Mutating a nanobody against the copper chaperone CopZ

The target is the copper chaperone CopZ from Dyadobacter, possibly just one domain of it. The site takes in a helix running from M23 to A32, the loop and strand that follow it through W39, the N-terminal stretch from F5 to N8, and the loop around N55.

Target sequence: MQTQFQENKHVLVFKTNLHHRDMKKIEPVLNAETKIIRWNVDLTDIDNVLRIESNVPHTDHVIQILNSEGFICEELID

Starting nanobody (VHH): QVQLQESGGGLVQAGGSLRLSCAASGSTSGINVMGWYRQAPGKEREFVAGINSGGGTSYADSVKGRFTISRDNDTVYLQMNSLKPEDTAVYYCAAKEYIGSGTGDPIIYWGQGTQVTVSS

Co-folded model of the target and the binder:
């Protein structure tokens, strides 16, 4: 029986220049990130969209992570 | 399967301290991140602190400087100092395990929760 919880989470969405071959590089870094609840990358999207469910609303940390690995990462603003 | 057992909750006066523990058991070698969340009555569950296997930590702004997360093998601790009535909540231990390559969609394990009550 699952307990129903209300969660305070934030959805962050980014344009990137990721390719399929880059997944092995970014996976361990994103999986170790304490602020990230879950993530996925849509490489079928022209923007190679990275979607993050985050414990915090700030985007700078995600951008710094990808930039430090050599990737472009820009917030997709609604 | 991973089981999480919290301990250390209780009643304390404002300005006091408590230390929470969370022991993980079972198939723990795949856990990437462990942490603490809290939920006060009528509020959403909120992140408190997290720690990864490499020792990296993060904290919610409301607890920075007062709370310290630490780890000893599969047991995670939350040292809570300078407690305020606003810290009153059920505190939950959580653990994340990523089981599929390239998925980014972890299994999240939750403890049963331990009550922390800070009286003025």
């Amino acid at each position: 029986m699952q307990t129903q919880f209300q969660e305070n989470k934030h959805v962050l969405v980014f344009k990137t220049n990721l390719h399929h071959r880059d997944m092995k590089k970014i996976e361990p870094v994103l999986n170790a990130e304490t602020k990230i609840i879950r993530w996925n990358v849509d490489l079928t999207d022209i923007d190679n969209v990275l979607r993050i469910e985050s414990n915090v609303p700030h985007t700078d940390h995600v951008i710094q992570i990808l930039n430090s690995e050599g990737f472009i990462c820009e917030e997709l603003i609604d | 399967q991973v089981q999480l057992q919290e301990s250390g909750g209780g009643l304390v006066q404002a300005g006091g301290s408590l230390r929470l523990s969370c022991a993980a058991s079972g198939s723990t070698s795949g856990i990437n991140v462990m942490g603490w969340y809290r939920q006060a009555p009528g509020k959403e569950r909120e992140f408190v602190a997290g720690i990864n296997s490499g020792g990296g930590t993060s904290y919610a702004d409301s607890v920075k400087g007062r709370f310290t997360i630490s780890r000893d093998n599969d047991t995670v601790y939350l040292q809570m100092n300078s407690l305020k009535p606003e810290d009153t909540a059920v505190y939950y231990c959580a653990a994340k395990e990523y089981i599929g390559s390239g998925t980014g969609d972890p299994i999240i394990y939750w403890g049963q929760g331990t009550q922390v009550t800070v009286s003025s």

All structures and binding changes here are computed predictions, and none has been observed in an experiment. Numbering is sequential along each chain, with no antibody scheme, and mutated positions are always the binder's.

At the outset, the binder's framework meets the target's N-terminal stretch and N55, CDR1 and CDR2 cover target N31 to K35, and CDR3 reaches from target E27 to W39. Each step modifies the current lead, meaning the best design so far, and is compared with it.

Step 1 is Y to R at CDR3 position 98, and this variant is predicted to bind far more loosely than the current lead. The tyrosine rests against target N31. A long, charged arginine may fit that spot poorly, but the model cannot place the variant reliably, so that is only an inference.

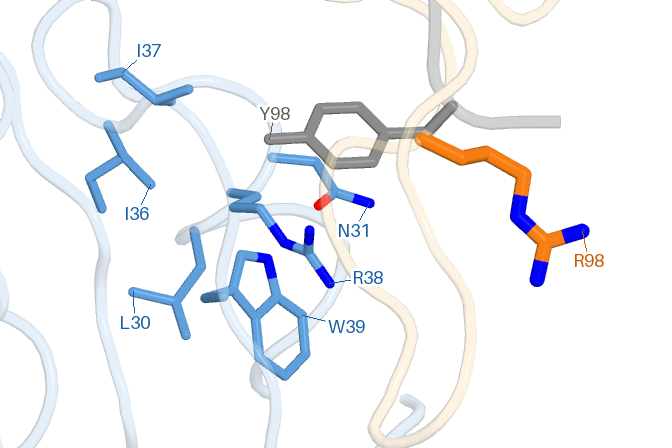
Y to R at position 98 near target N31 and I36 to W39, with the old side chain gray, the new one orange and target residues blue. Each close-up shows one of several predicted models, with close polar atoms joined by dashes; a bond that most other predictions lack is treated as absent in the text.

Step 2 combines V to A at position 33, G to S at 56, G to R at 102 and D to I at 105. Predicted binding is much weaker. In the lead, V33 packs against target A32 and T34, G56 grazes target T34, the G102 backbone hydrogen-bonds to target E27, and D105 forms a salt bridge with target R38. Alanine offers less packing surface and isoleucine cannot form a salt bridge, but the new arrangement is uncertain and no one mutation can be blamed.

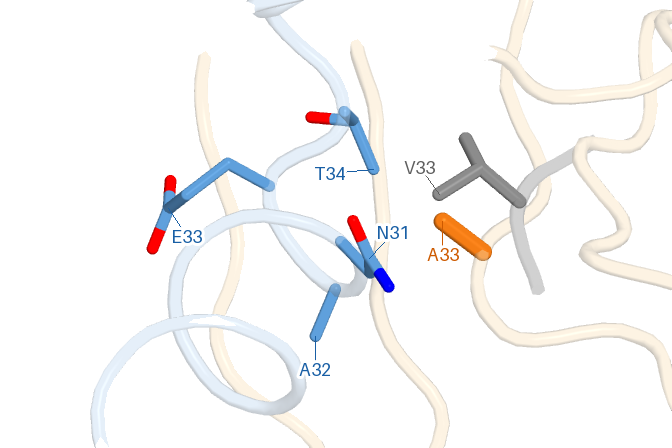
V to A at position 33, beside target N31 to T34.

Step 3, G to Y at position 104 with D to N at 105, looks like a worse binder in the prediction. G104 makes a backbone-to-backbone hydrogen bond with target W39. A bulky ring could disturb that close approach, while asparagine removes the charge facing target R38. Without a trustworthy structure, either remains possible.

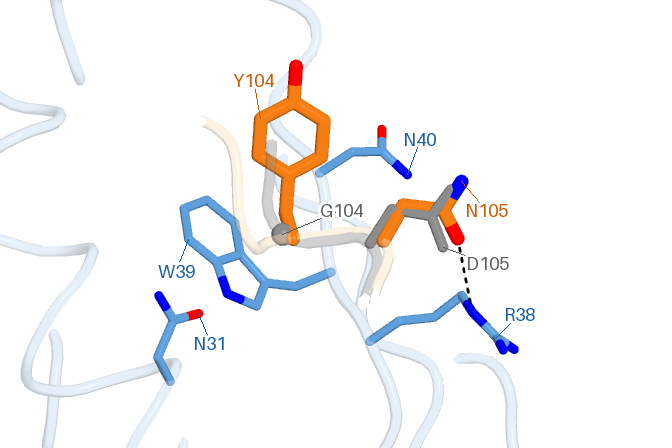
G to Y at position 104 and D to N at 105, near target R38, W39 and N40.

Step 4 brings N to D at position 52, Y to H at 98, G to S at 102 and G to L at 104, and is expected to bind far more loosely. In CDR2, N52 hydrogen-bonds to the backbone of target A32, and aspartate lacks its side-chain donor. The other mutations alter the residues touching target N31, E27 and W39. No dependable complex emerges to separate their effects.

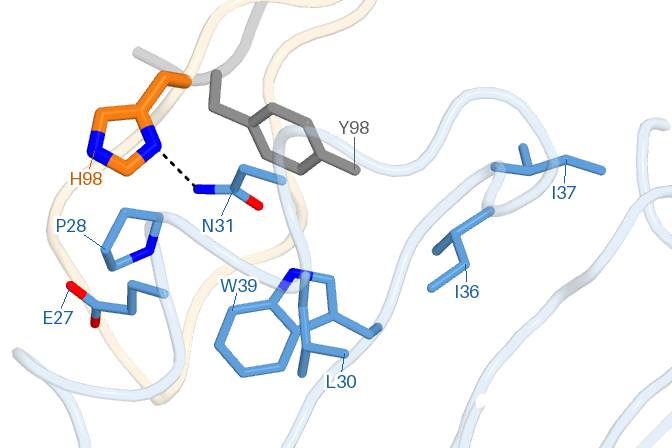
Y to H at position 98, among target E27, N31, I36 and W39.

Step 5 tries Y to T at position 98 alone, and computed binding is weaker. Short, branched threonine may not reproduce the tyrosine's contact with target N31, though its placement is too uncertain to say.

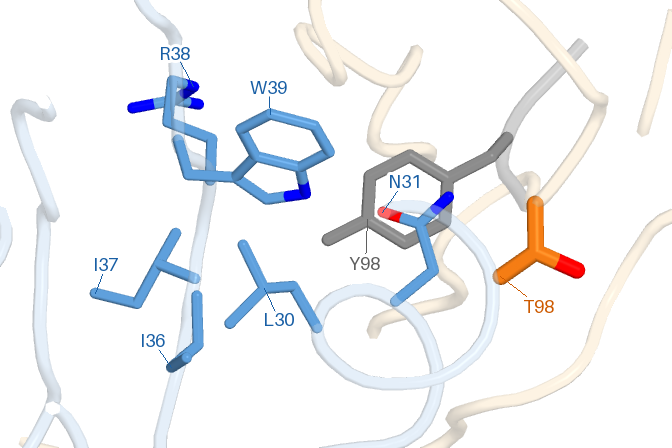
Y to T at position 98, near target N31 and I36 to W39.

Step 6, G to Y at position 102, looks like a worse binder in the model. The backbone hydrogen bond to target E27 survives, and the ring adds packing against target M23 and K24. Meanwhile, framework E44 loses contact with target E7 and N8. Perhaps making room for the ring shifts the binder at the expense of the other end of the interface.

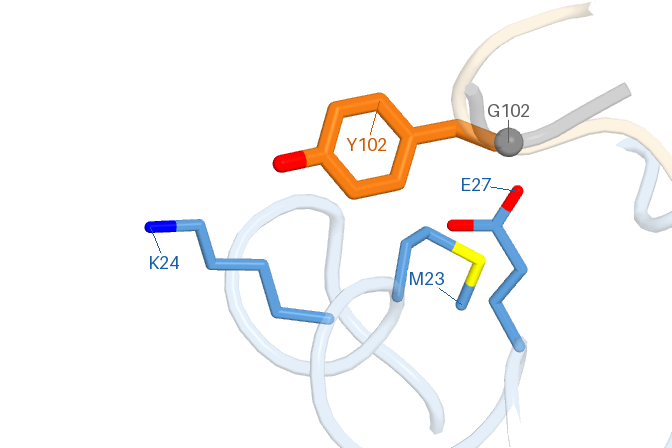
G to Y at position 102, beside target M23, K24 and E27.

Step 7 changes S to F at CDR2 position 58, and the variant is predicted to bind more loosely. The serine hydrogen-bonds to target T34 and lies against target K35. Phenylalanine has no hydroxyl and needs much more room, a plausible cause, although the model finds no convincing way to dock it.

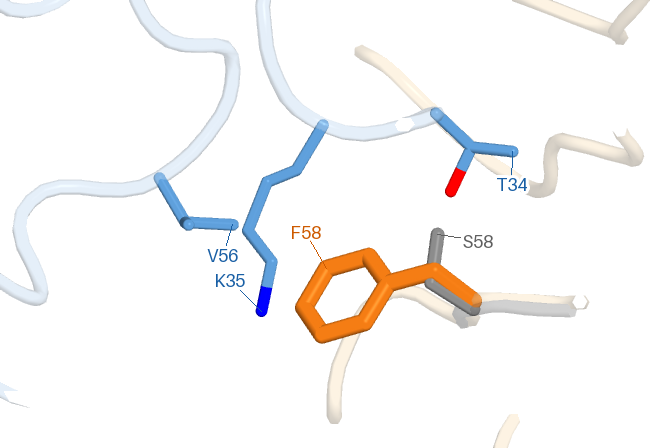
S to F at position 58, near target T34, K35 and V56.

Step 8 makes G to R at position 50, N to D at 52, G to S at 56 and T to D at 103. Expected binding is much weaker. Both glycines sit at the edge of target T34, and T103 only brushes target E27 and W39. Arginine could crowd the loop, D52 again lacks the donor for target A32, and D103 puts an acid near an acid. These are guesses, since the binding mode is unresolved.

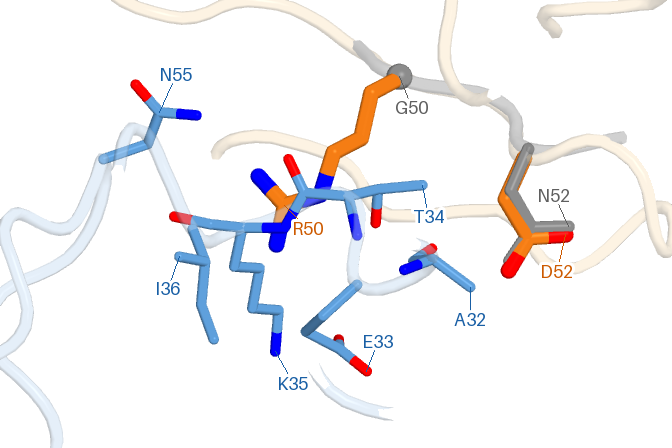
N to D at position 52 and G to R at 50, with the variant laid onto the earlier design's pose near target A32 to I36 and N55.

Step 9, Y to N at position 98 with T to S at 103, looks neither better nor worse in the prediction. N98 still packs against target N31, and S103 stays peripheral. Binder N32 trades its packing on target N31 for a hydrogen bond to that residue's backbone, which binder K96 now bonds to as well, while binder E44 loses contact with target Q6 and E7. Gains and losses may cancel. A ring is apparently not essential at 98, but the starting design remains the lead.

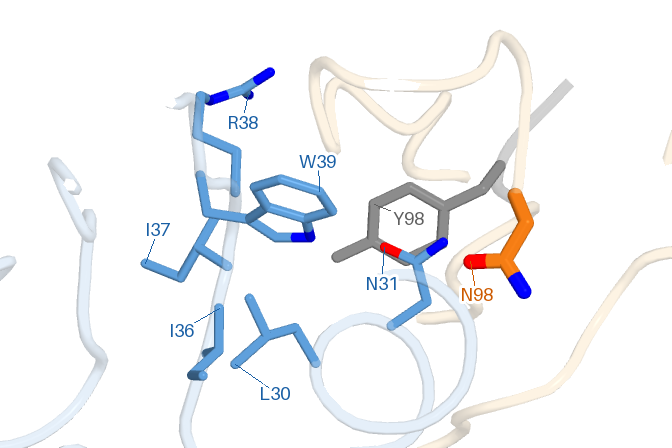
Y to N at position 98, near target N31 and I36 to W39.

Step 10 repeats Y to N at position 98 and T to S at 103, adding P to Q at 106 and I to R at 108. This variant is predicted to bind more tightly and becomes the current lead, with all four carried forward. Q106 keeps the proline's packing on target R38 and adds a hydrogen bond to the backbone of target I37. Where I108 hardly reached the target, R108 packs on target I37 and forms a salt bridge with target E7, despite target K9 nearby.

The hydrogen bonds to the target N31 backbone reappear, while binder D105 loses its salt bridge to target R38. Given step 9, the gain probably comes from the mutations at 106 and 108, though their shares cannot be separated.

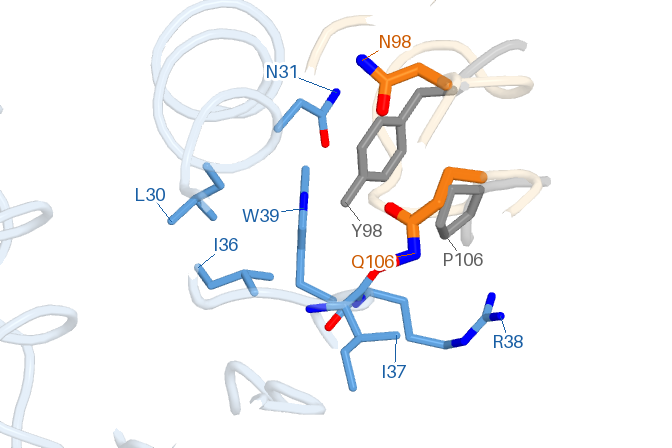
Y to N at position 98 and P to Q at 106, near target N31, I37 and R38.

Step 11 pairs G to A at position 50 with G to D at 102. Modelled binding is stronger, so both are kept in the new lead. The alanine methyl turns a glancing touch on target T34 into real packing. D102 retains the backbone hydrogen bond to target E27 and adds contact with target M23, although its negative charge lies close to that glutamate. The added packing may outweigh the repulsion, but neither mutation is tested alone.

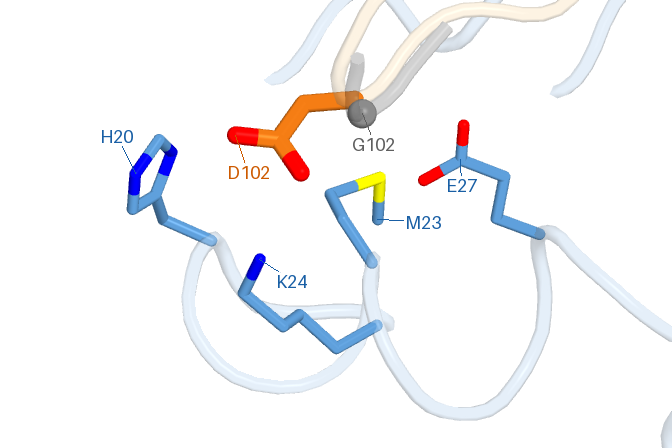
G to D at position 102, beside target H20, M23, K24 and E27.

Step 12, D to E at position 105 with R to I at 108, looks like a far worse binder in the model, which gives no reliable complex. D105 by now only skims target W39, whereas R108 holds the salt bridge to target E7. Losing that bridge is the likelier explanation, but the longer acid at 105 could contribute.

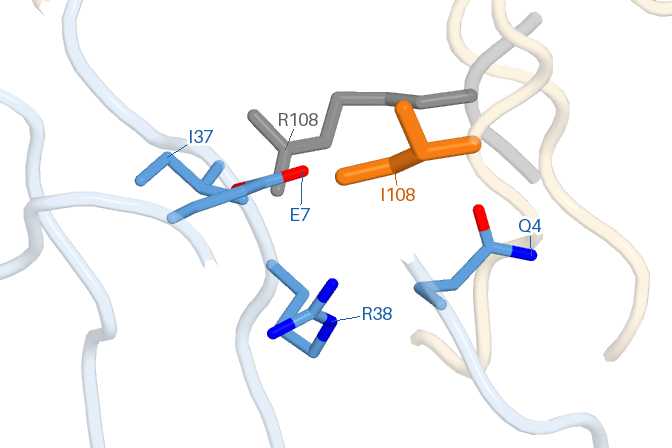
R to I at position 108, near target E7, I37 and R38.

Step 13 is G to K at position 56, and it is expected to bind far more loosely. The glycine scarcely meets target T34, while lysine gains a salt bridge with target E33. However, binder N32 loses its hydrogen bond to target N31, and binder D102 comes off target M23. An exposed salt bridge is often worth little, and this CDR2 turn may need glycine's flexibility.

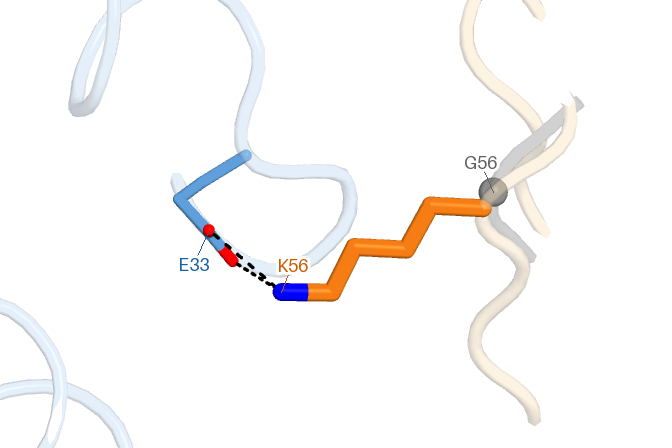
G to K at position 56, beside target E33.

Step 14 combines A to P at position 50 with S to T at 101, and predicted binding is much weaker. Proline still packs on target T34, and T101 remains marginal, near target M23 and E27. Binder N32 regains packing on target N31 and D102 moves away from the charge of target E27, but binder V33 and Y37 lose their packing on target T34 and N55, respectively. Proline may distort the strand leading into CDR2, though threonine's part is unknown.

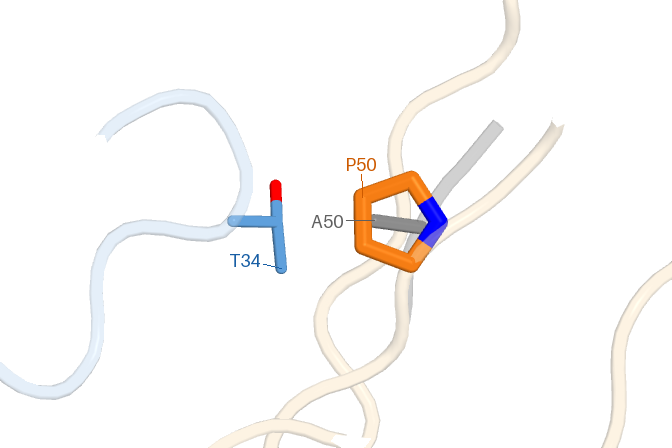
A to P at position 50, beside target T34.

Step 15, S to W at position 101, looks like a far worse binder in the prediction. Serine barely reaches target E27, whereas tryptophan packs against target H20, M23, E27, W39 and L43 and makes a backbone hydrogen bond with target V41. Elsewhere, binder N32 loses its hydrogen bond to target N31, binder Y37 its packing on target N55, and binder E44 its contact with target E7. Seating the large ring seems to pull the rest of the interface out of line.

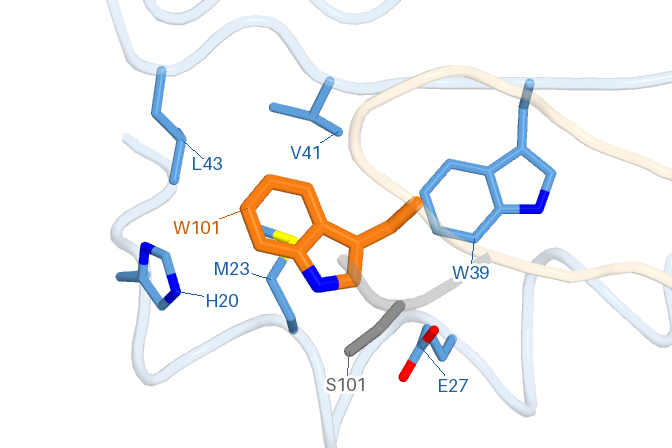
S to W at position 101, with the old binder laid onto the new pose near target H20, M23, E27, W39, V41 and L43.

Step 16 changes Q to V at position 106, and this variant is predicted to bind more tightly, so it takes the lead. In the preceding lead, the glutamine hydrogen-bonds to target N31 and packs on target R38. Valine gives up the hydrogen bond but keeps the packing, and binder K96 gains a hydrogen bond to the backbone of target I37. A compact, branched side chain may steady CDR3 and leave the lysine better access to the strand.

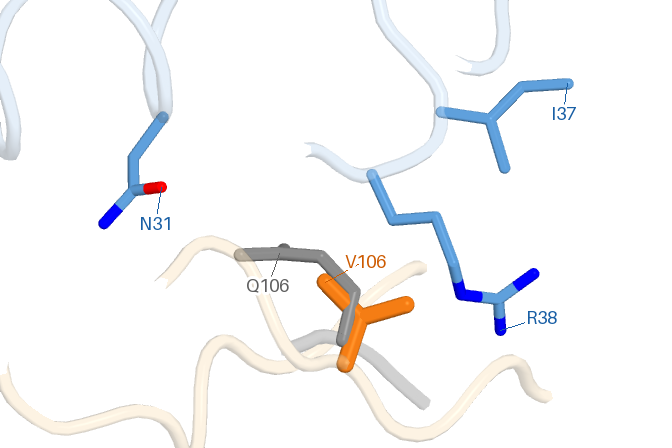
Q to V at position 106, near target N31, I37 and R38.

That last design is the best overall, with a confidently modelled interface and far stronger predicted binding than the start. It carries A50, N98, D102, S103, V106 and R108.

Final nanobody: QVQLQESGGGLVQAGGSLRLSCAASGSTSGINVMGWYRQAPGKEREFVAAINSGGGTSYADSVKGRFTISRDNDTVYLQMNSLKPEDTAVYYCAAKENIGSDSGDVIRYWGQGTQVTVSS

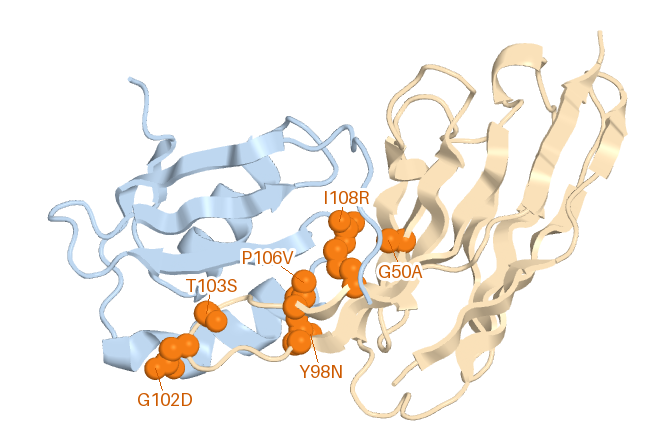
The whole final complex, with the target pale blue, the binder pale orange and side chains that differ from the start as orange spheres.

For this target, the predictions favor a binder that holds the whole site at once. In the framework, that means keeping E44, R45 and W110 along the target's N-terminal stretch, and Y37 and F47 on target N55, though these positions are never mutated. Around target A32 to K35, they favor small packing groups at binder 33 and 50, hydrogen-bonding N52 and S58, and glycine at 56.

In CDR3, they favor K96 bonding to the backbone of target I36 and I37, asparagine or tyrosine at 98 against target N31, and backbone hydrogen bonds from 102 and G104 to target E27 and W39. Valine at 106 against target R38 has the most direct support. Arginine at 108, reaching target E7, is supported only in combination with other mutations, as are A50 and D102.

The predictions argue against aromatic bulk at 58, 101 and 102, lysine at 56, arginine or threonine at 98, and probably proline at 50. Above all, they disfavor new local contacts that come at the cost of established ones elsewhere.